A nanobody against a rhodanese domain-containing protein

The surface covered by this nanobody consisted mostly of loops, with short stretches of helix and strand alongside. It belonged to a rhodanese domain-containing protein from Bacteroidota, and it offered exposed backbone, a few hydrophobic side chains and some acidic ones. The structures and binding outcomes described here were all computed rather than measured.

Target sequence: MENLKSKVHFSKEVIAQISSETLNDIIAQGSFTLIDVRSPQGIENQGGIPGAVNIPLEQVKKEIEEREYHPESILNSDGPFLFCCTGGVMSYMAAIHAQENGMKNVHNLEGGHAAWKKLNNQN

Starting nanobody: QLQLVESGGGLVQAGGSMRLSCAASRNTDITWTGWHRQAPGKQRELVAKIVRRYPIYADSVKGRFTISRDNTKNTVYLQMNSLKVEDTAVYYCAAFGKDRDEWYWGQGTQVTVSS

Folding the sequences together gives this model.
């Protein structure tokens, strides 16, 4: 069976975007598997997202592409998934990669950690 | 229907420890199990969950609580150390079952931390 990864032009409409305004409720409810695709150093420098599992982007791609060799990967679970990074761009690419490789219930945090941090600093 | 049975709650003094257990009524492929709690006058919130081998904790309990799973017994445990009065709540076991694409909840067990 051919792996037809066709229509790049639909990527924005295909990946559900989750507003950073709702992230605190998502964290409190625990309803999503949160994947932070930043480097560990980036998280240390910028701050983390509570409850997120850090898997850097290149490792995410590897575990997705080689899923049969990673049966205990958190990415090999039912989801729903919420990918995040600093600004929401790298995590969007991770989400697209995941969906193109057959993952379901894949979401991206719009605006990333940076947008969420701004909202939390507004008092 | 999947049934979740919590046990291990009760009264404990601040600074003490307690272990909660959640047994599943059948052997199902559940990749999401965890604990939520509801204190008086507050909304139910996540305490800890385990997804595959990855434990995830609320910030308020990180470093004090440990979630673990015994797959041979279909049981998830929550070890609670250094308990505080603000940990007082009804603790609910929860699981997400892909067989029905829905959440399953236990009946809850009361944990009361006295000063």

Numbering runs sequentially along each chain and follows no antibody scheme. Target residues are always identified as such, and all others belong to the binder.

In the starting model, framework residues His36 and Leu46, Trp32 of CDR1 and Lys49 of CDR2 met the target segment from Ala28 to Thr33. Other CDR2 residues reached target Gly51, Val53 and the region around target Ile74, while CDR3 approached target Asp78.

For the variant with asparagine in place of Tyr57 and leucine in place of Trp103, the predicted strength of binding grew greatly over the start. Trp103 had only grazed target Gly30 and Ser31, whereas the smaller leucine settled against target Gln29. Asn57 brushed target Gly51, where tyrosine had made no consistent contact. Elsewhere, Trp32 and Arg52 gained hydrogen bonds to the backbone of target Gly30 and Pro71, respectively, and His36 packed against target Gln29, although Trp32 left target Pro80. The interface may have reseated, but this comparison could not apportion the credit. Both substitutions were carried forward.

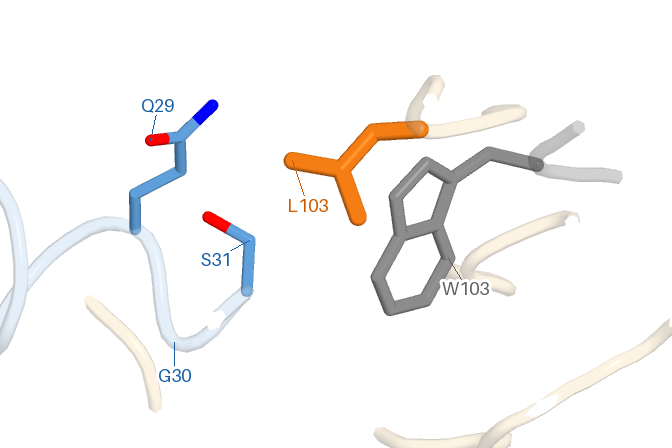
Leucine in place of Trp103 near target Gln29, Gly30 and Ser31, with the old side chain gray, the new one orange and target residues blue. Dashes in these pictures mark polar contacts in a single prediction; the text follows the consensus of the predictions, so the two can differ.

With histidine in place of Phe96 and glutamate in place of Lys98, predicted affinity fell far below that of the best design so far. Phe96 had rested against target Ser31 and Pro80, and Lys98 had formed a salt bridge with target Asp78. The variant could not be placed reliably on the target. A more polar ring and a negative charge facing aspartate could each have contributed, and neither was kept.

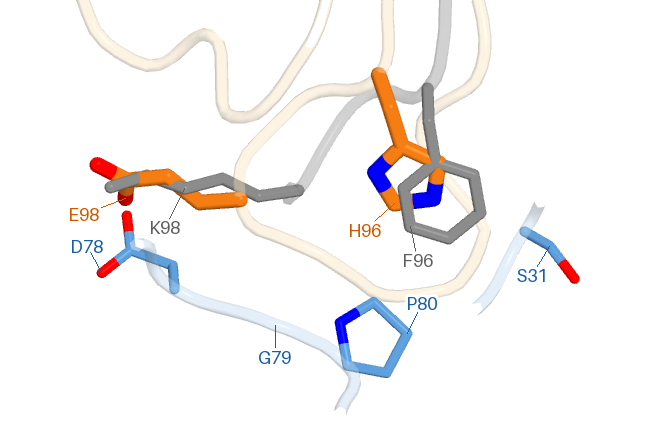
Histidine in place of Phe96 and glutamate in place of Lys98, near target Ser31, Asp78 and Pro80.

Another variant carried phenylalanine in place of Lys49 and tryptophan in place of Ile56; its predicted binding was greatly diminished, and it was dropped. Lys49 had donated hydrogen bonds to the backbone of target Gly30 and Phe32, while Ile56 lay against target Gly51 and Val53. No dependable bound arrangement emerged. A phenylalanine side chain cannot donate those bonds, and tryptophan may have been too bulky.

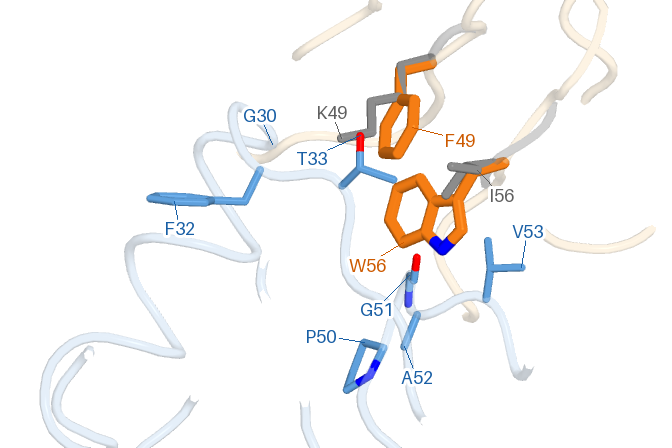
Phenylalanine in place of Lys49 and tryptophan in place of Ile56, overlaid on the earlier pose near target Gly30, Phe32, Gly51 and Val53.

Restoring tyrosine in place of Asn57 raised predicted affinity, and this variant became the best design so far. Either residue only skimmed target Gly51, and both His36 and Leu103 lost their packing against target Gln29, so the contacts did not explain the gain. However, Leu103 was now the only difference from the start, which identified it as the helpful member of the first pair.

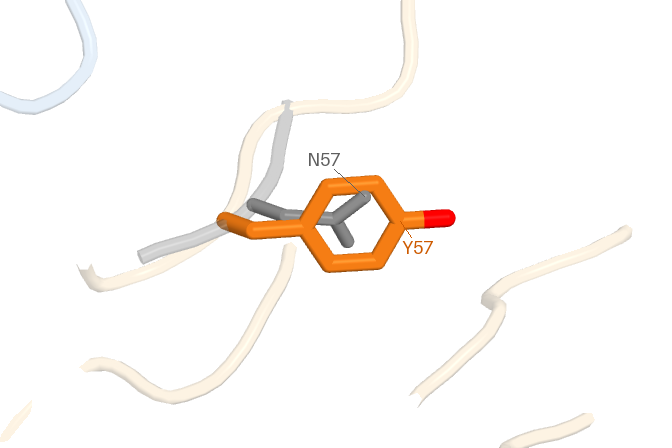
Tyrosine in place of Asn57, with no target residue close enough to be drawn.

Following the substitution of glycine in place of Lys98, predicted binding was essentially unaltered, and the best design so far retained lysine. The packing and salt bridge with target Asp78 gave way to a glancing contact. Surface salt bridges often contribute little because water solvates the separated charges well, and that may have applied here.

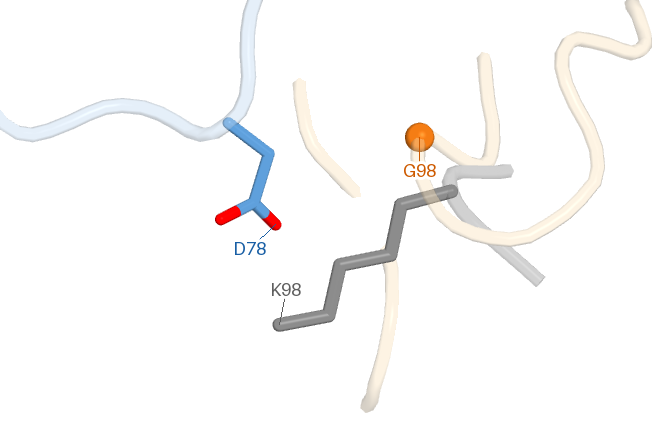
Glycine in place of Lys98, near target Asp78.

The variant with glycine in place of Lys98 and phenylalanine in place of Leu103 was expected to bind more tightly than the best design so far. Leucine had been only lightly touching target Gln29 and Ser31, whereas phenylalanine packed against both. Gly98 made no lasting contact, and Arg52 lost its hydrogen bond to target Pro71. Since glycine alone had been neutral, the gain probably came from phenylalanine, whose flat ring may cover this surface better than leucine without the bulk of tryptophan. Both substitutions were carried forward.

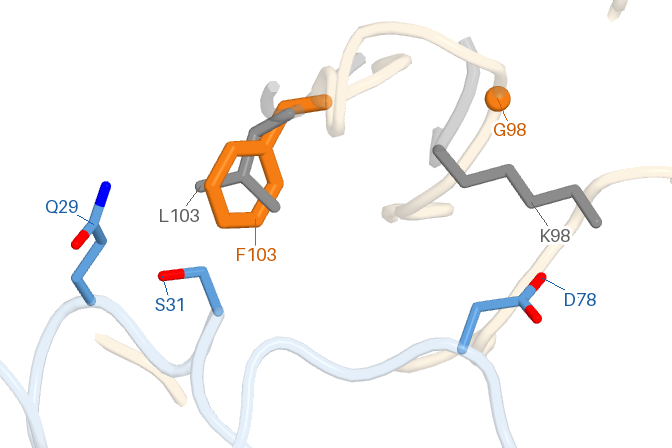
Phenylalanine in place of Leu103 and glycine in place of Lys98, near target Gln29, Ser31 and Asp78.

For the variant with lysine in place of Tyr57 and asparagine in place of Phe96, the computed strength of binding shrank sharply, and the pair was set aside. Lys57 lost tyrosine's faint contact with target Gly51. Asn96 merely brushed target Gly79 and Pro80, where the ring had packed against target Ser31 and Pro80. Asp59, Asp101 and Phe103 also lost their respective interactions with target Pro50, Asn105 and Gln29, suggesting a wider loosening.

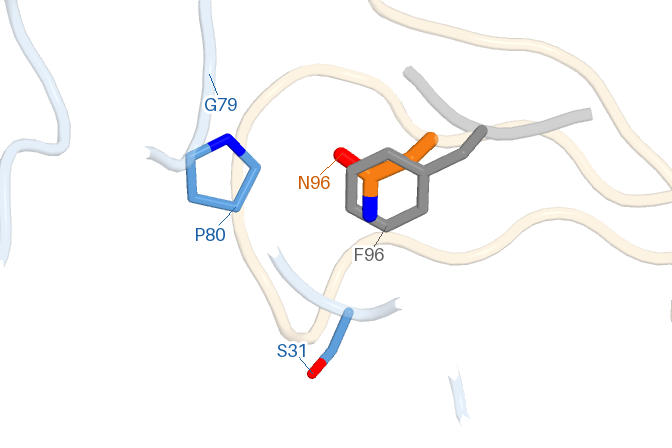
Asparagine in place of Phe96, near target Ser31, Gly79 and Pro80.

When the binder received glutamine in place of Thr31 and leucine in place of Arg52, predicted affinity fell. Gln31 packed against target Asp78, which threonine had only grazed, and Leu52 lay against target Ile74 and Ser77. However, arginine's hydrogen bond to the backbone of target Asn76 disappeared, as did the one between Asp101 and target Asn105. The new packing apparently did not offset the losses, and neither substitution was retained.

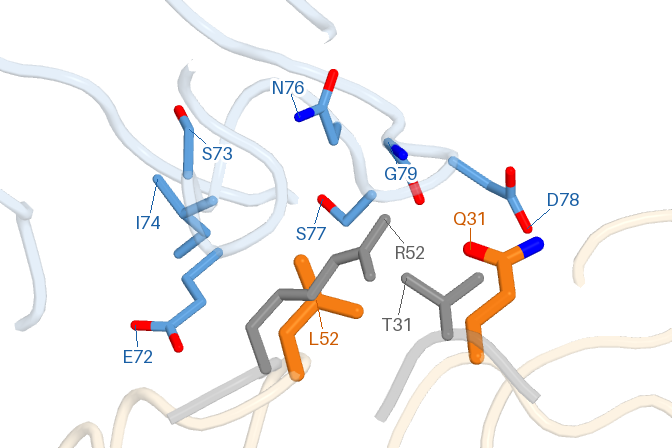
Leucine in place of Arg52 and glutamine in place of Thr31, near target Ile74, Asn76, Ser77 and Asp78.

The next variant had threonine in place of Trp32 and leucine in place of Phe96; modelled binding was greatly diminished, so both rings stayed. Trp32 had covered target Gly30 and Ser31, and Phe96 target Ser31 and Pro80, but their replacements only skimmed target Asp78. Arg52, Asp101 and Phe103 lost interactions as well. The smaller side chains probably could not fill the space against these loops, though their separate effects were unresolved.

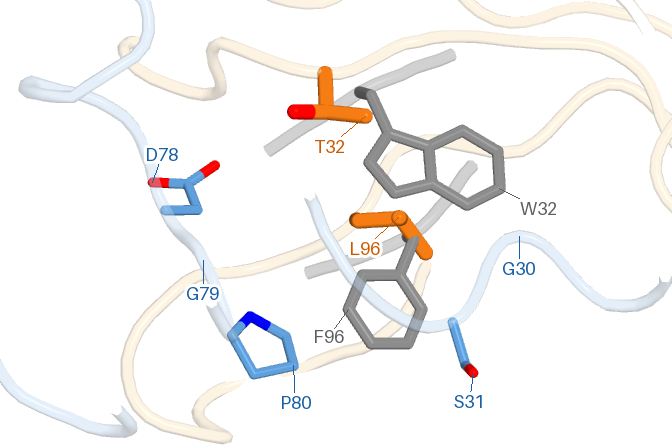
Leucine in place of Phe96 and threonine in place of Trp32, near target Gly30, Ser31, Asp78 and Pro80.

Putting serine in place of Lys49 and phenylalanine in place of Asp101 lowered predicted affinity steeply. The variant yielded no trustworthy complex and was discarded. Serine was probably too short to reach the backbone of target Gly30 and Phe32 as lysine had, and phenylalanine lacks the oxygen atoms that let aspartate accept a hydrogen bond from a partner such as target Asn105.

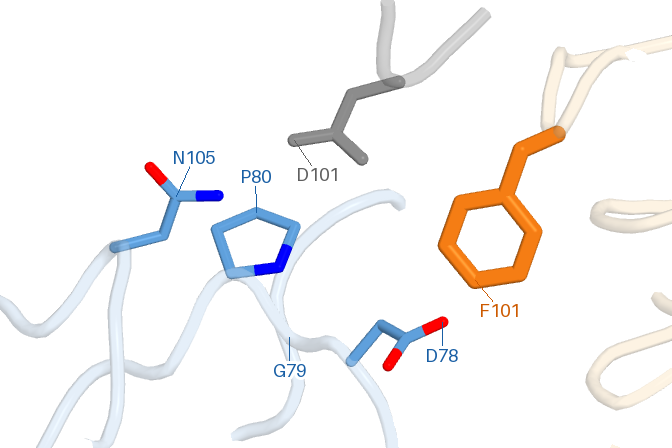
Phenylalanine in place of Asp101, overlaid on the earlier pose near target Asp78, Pro80 and Asn105.

Following the substitution of arginine in place of Tyr54, predicted binding was severely reduced, and tyrosine stayed. Its ring had lain against target Val53 and Ile74, whereas the variant had no well-defined position on the target. Both of those target side chains are hydrophobic, so a flexible, charged residue was probably a poor substitute for a broad aromatic face.

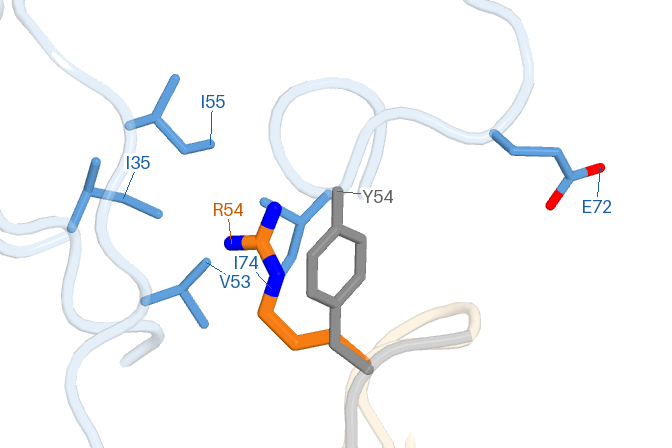
Arginine in place of Tyr54, overlaid on the earlier pose near target Val53, Glu72 and Ile74.

The variant with glutamate in place of Phe96 was expected to bind far less tightly than the best design so far, and it was not kept. No reliable pose remained to show what replaced the packing against target Ser31 and Pro80. This substitution isolated position 96, and it suggested that a nonpolar ring suited the target's proline much better than a carboxylate, which is costly to remove from water.

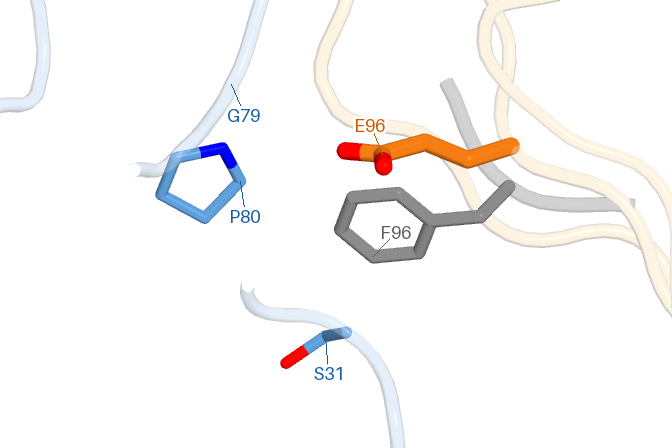
Glutamate in place of Phe96, overlaid on the earlier pose near target Ser31, Gly79 and Pro80.

With phenylalanine in place of Thr31 and proline in place of Asp101, computed affinity fell, and the pair was dropped. Phe31 made fuller contact with target Asp78 than threonine had. Pro101, however, traded the hydrogen bond to target Asn105 for a light touch on target Pro80, and Phe103 no longer packed against target Gln29. Proline restricts the backbone and may have reshaped CDR3, although either substitution could have been responsible.

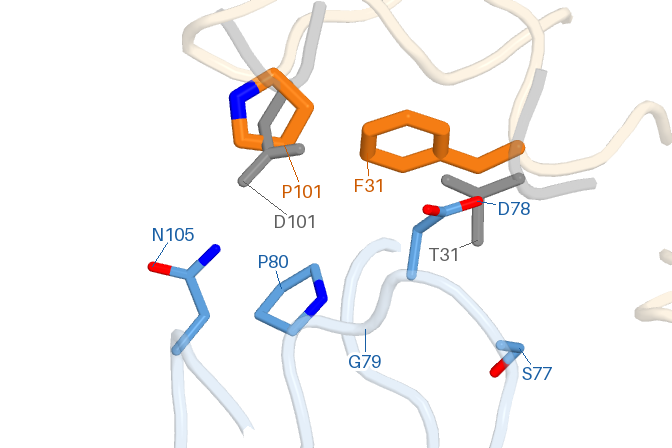
Phenylalanine in place of Thr31 and proline in place of Asp101, near target Asp78, Pro80 and Asn105.

One variant carried only threonine in place of Phe103; predicted binding was greatly diminished, and phenylalanine remained. Without the ring that had covered target Gln29 and Ser31, the binder's placement became uncertain. Taken with the tryptophan and leucine results, this suggested a preferred size of hydrophobic side chain, with threonine too small and polar and tryptophan too large.

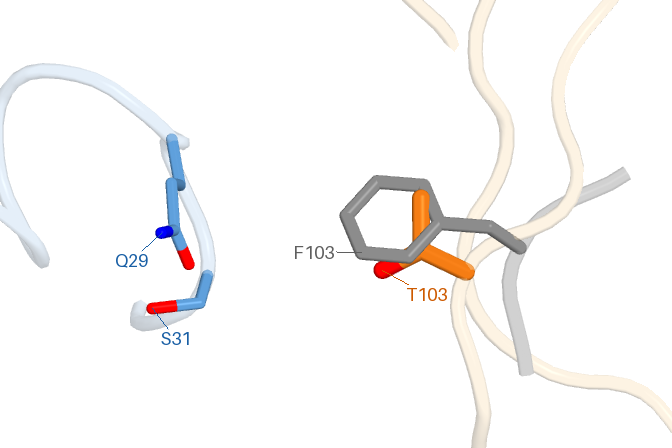
Threonine in place of Phe103, near target Gln29 and Ser31.

Introducing tyrosine in place of Ile56 lowered predicted affinity drastically, so isoleucine was retained. It had fitted against target Gly51 and Val53, while the variant gave no convincing complex. As with the earlier tryptophan at this position, a large rigid ring may have lacked room where a compact branched side chain had fitted.

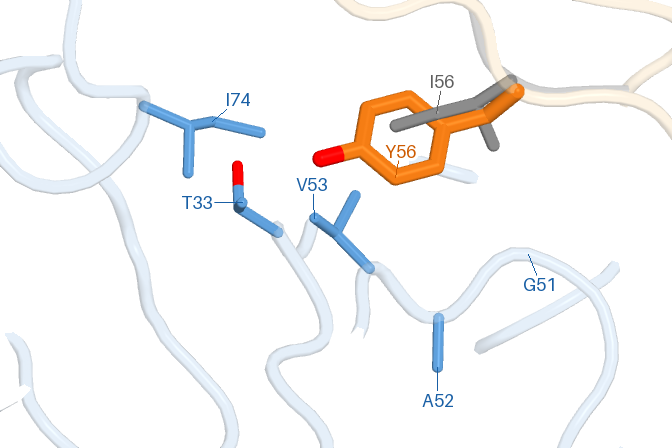
Tyrosine in place of Ile56, overlaid on the earlier pose near target Gly51, Ala52 and Val53.

Following the substitution of tyrosine in place of Arg52, modelled binding was reduced, and arginine stayed. Arginine had lain along target Asn76 and Ser77, hydrogen bonding to the backbone of the former. Tyrosine instead bonded to the backbone of target Pro71 and rested against target Glu72. Asp101 also lost its bond to target Asn105, so the cost may have come partly from a shift elsewhere in the interface.

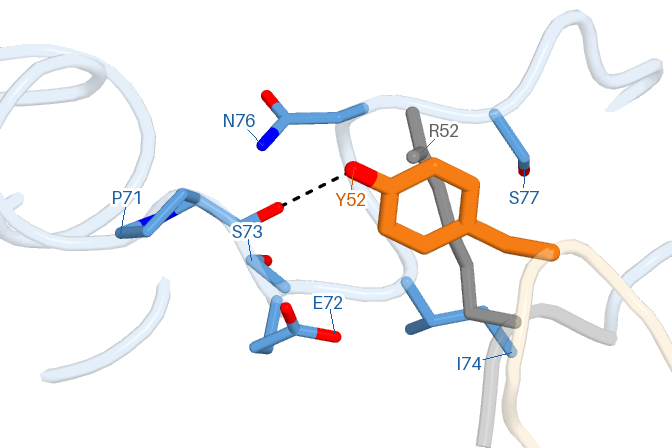
Tyrosine in place of Arg52, near target Pro71, Glu72, Asn76 and Ser77.

The variant with serine in place of Trp32 and asparagine in place of Lys49 was expected to bind much less tightly than the best design so far, and it was set aside. It could not be positioned with confidence. Tryptophan's packing and lysine's hydrogen bonds had both involved the target loop from Gly30 to Phe32, which the shorter replacements may have failed to reach.

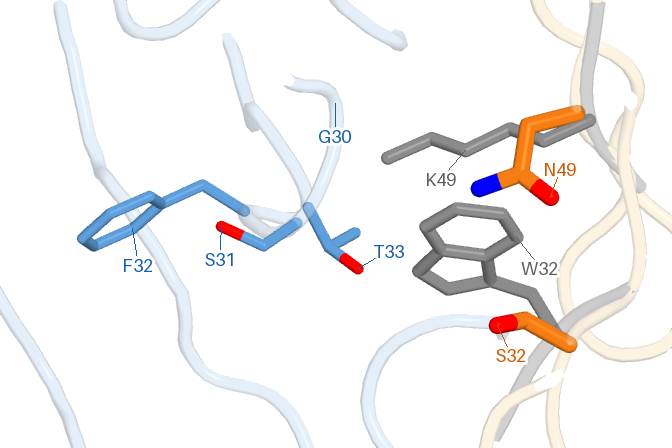
Asparagine in place of Lys49 and serine in place of Trp32, overlaid on the earlier pose near target Gly30, Ser31 and Phe32.

For the variant with lysine in place of Thr31 and valine in place of Asp101, the predicted strength of binding shrank greatly, and neither was kept. Thr31 had skimmed target Ser77 to Gly79, and Asp101 had bonded to target Asn105. Valine's side chain cannot form hydrogen bonds, but with no dependable structure, that loss could not be separated from any effect of the long, charged lysine.

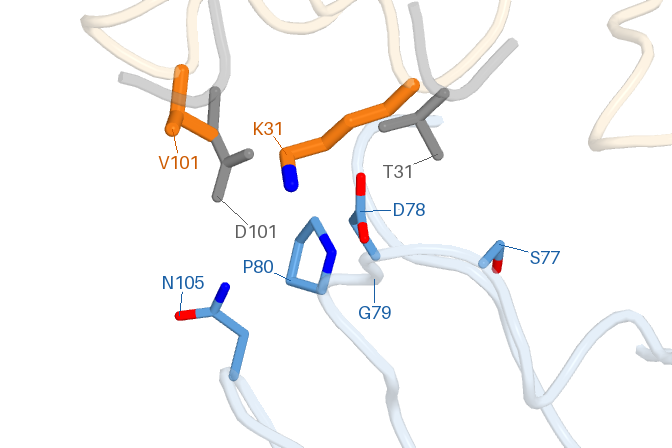
Lysine in place of Thr31 and valine in place of Asp101, near target Ser77, Asp78 and Asn105.

When the binder received valine in place of Arg52 and serine in place of Arg53, predicted affinity roughly held, and the best design so far was unchanged. Val52 lacked the hydrogen bond to target Asn76 but nestled against target Glu72, Ile74 and Ser77. Ser53 only brushed target Glu72, against which arginine had packed. The bond to target Asn76 therefore seemed dispensable, perhaps because valine's packing compensated. Unlike the variants with leucine or tyrosine at position 52, this one also preserved the bond from Asp101 to target Asn105.

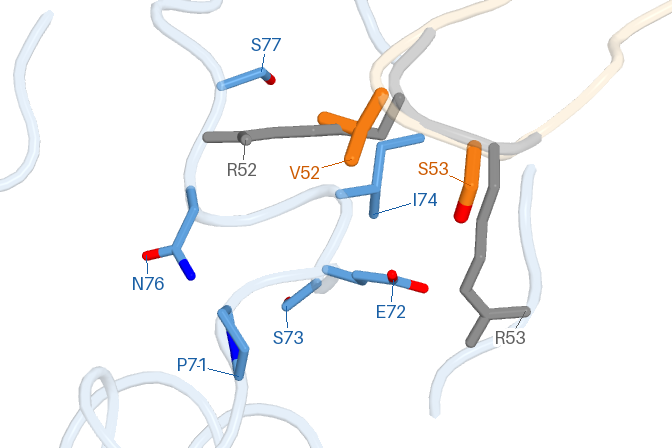
Valine in place of Arg52 and serine in place of Arg53, near target Glu72, Ile74, Asn76 and Ser77.

The best design overall differed from the start by glycine in place of Lys98 and phenylalanine in place of Trp103. It was predicted to bind far better than the starting nanobody, and its interface was modelled with confidence.

Final nanobody: QLQLVESGGGLVQAGGSMRLSCAASRNTDITWTGWHRQAPGKQRELVAKIVRRYPIYADSVKGRFTISRDNTKNTVYLQMNSLKVEDTAVYYCAAFGGDRDEFYWGQGTQVTVSS

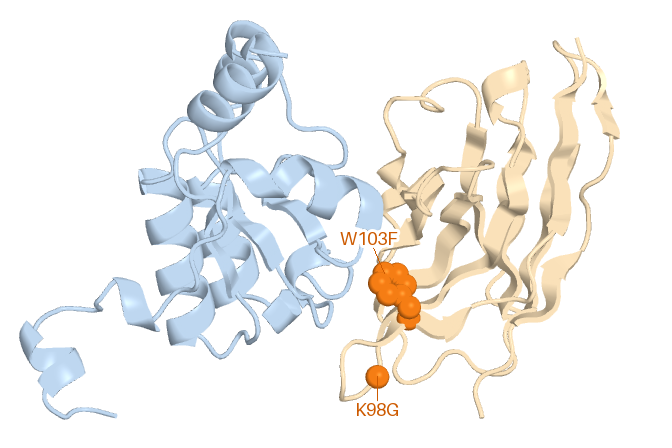
The whole final complex, with the target pale blue, the binder pale orange and the side chains that differ from the start as orange spheres.

For this target, the predictions favored aromatic and hydrophobic side chains of well-matched size. The clearest evidence supported Phe103 against target Gln29 and Ser31, Phe96 against target Ser31 and Pro80, Tyr54 across target Val53 and Ile74, and compact Ile56 against target Gly51 and Val53. They also favored keeping Trp32 and the long hydrogen bond donor Lys49 at the loop around target Gly30, and Asp101 opposite target Asn105, although these were changed only in paired substitutions. Tyrosine was preferred to asparagine at position 57 for no evident structural reason, and the contacts of His36, Leu46, Val51 and Asp59 went untested.

There was more freedom at position 98, which needed no salt bridge, and at positions 52 and 53, which accepted valine and serine together, though tyrosine at 52 was unfavorable. The predictions argued most clearly against charged replacements for the rings at 54 and 96, a large aromatic residue at 56, and either a small polar side chain or an oversized ring at 103.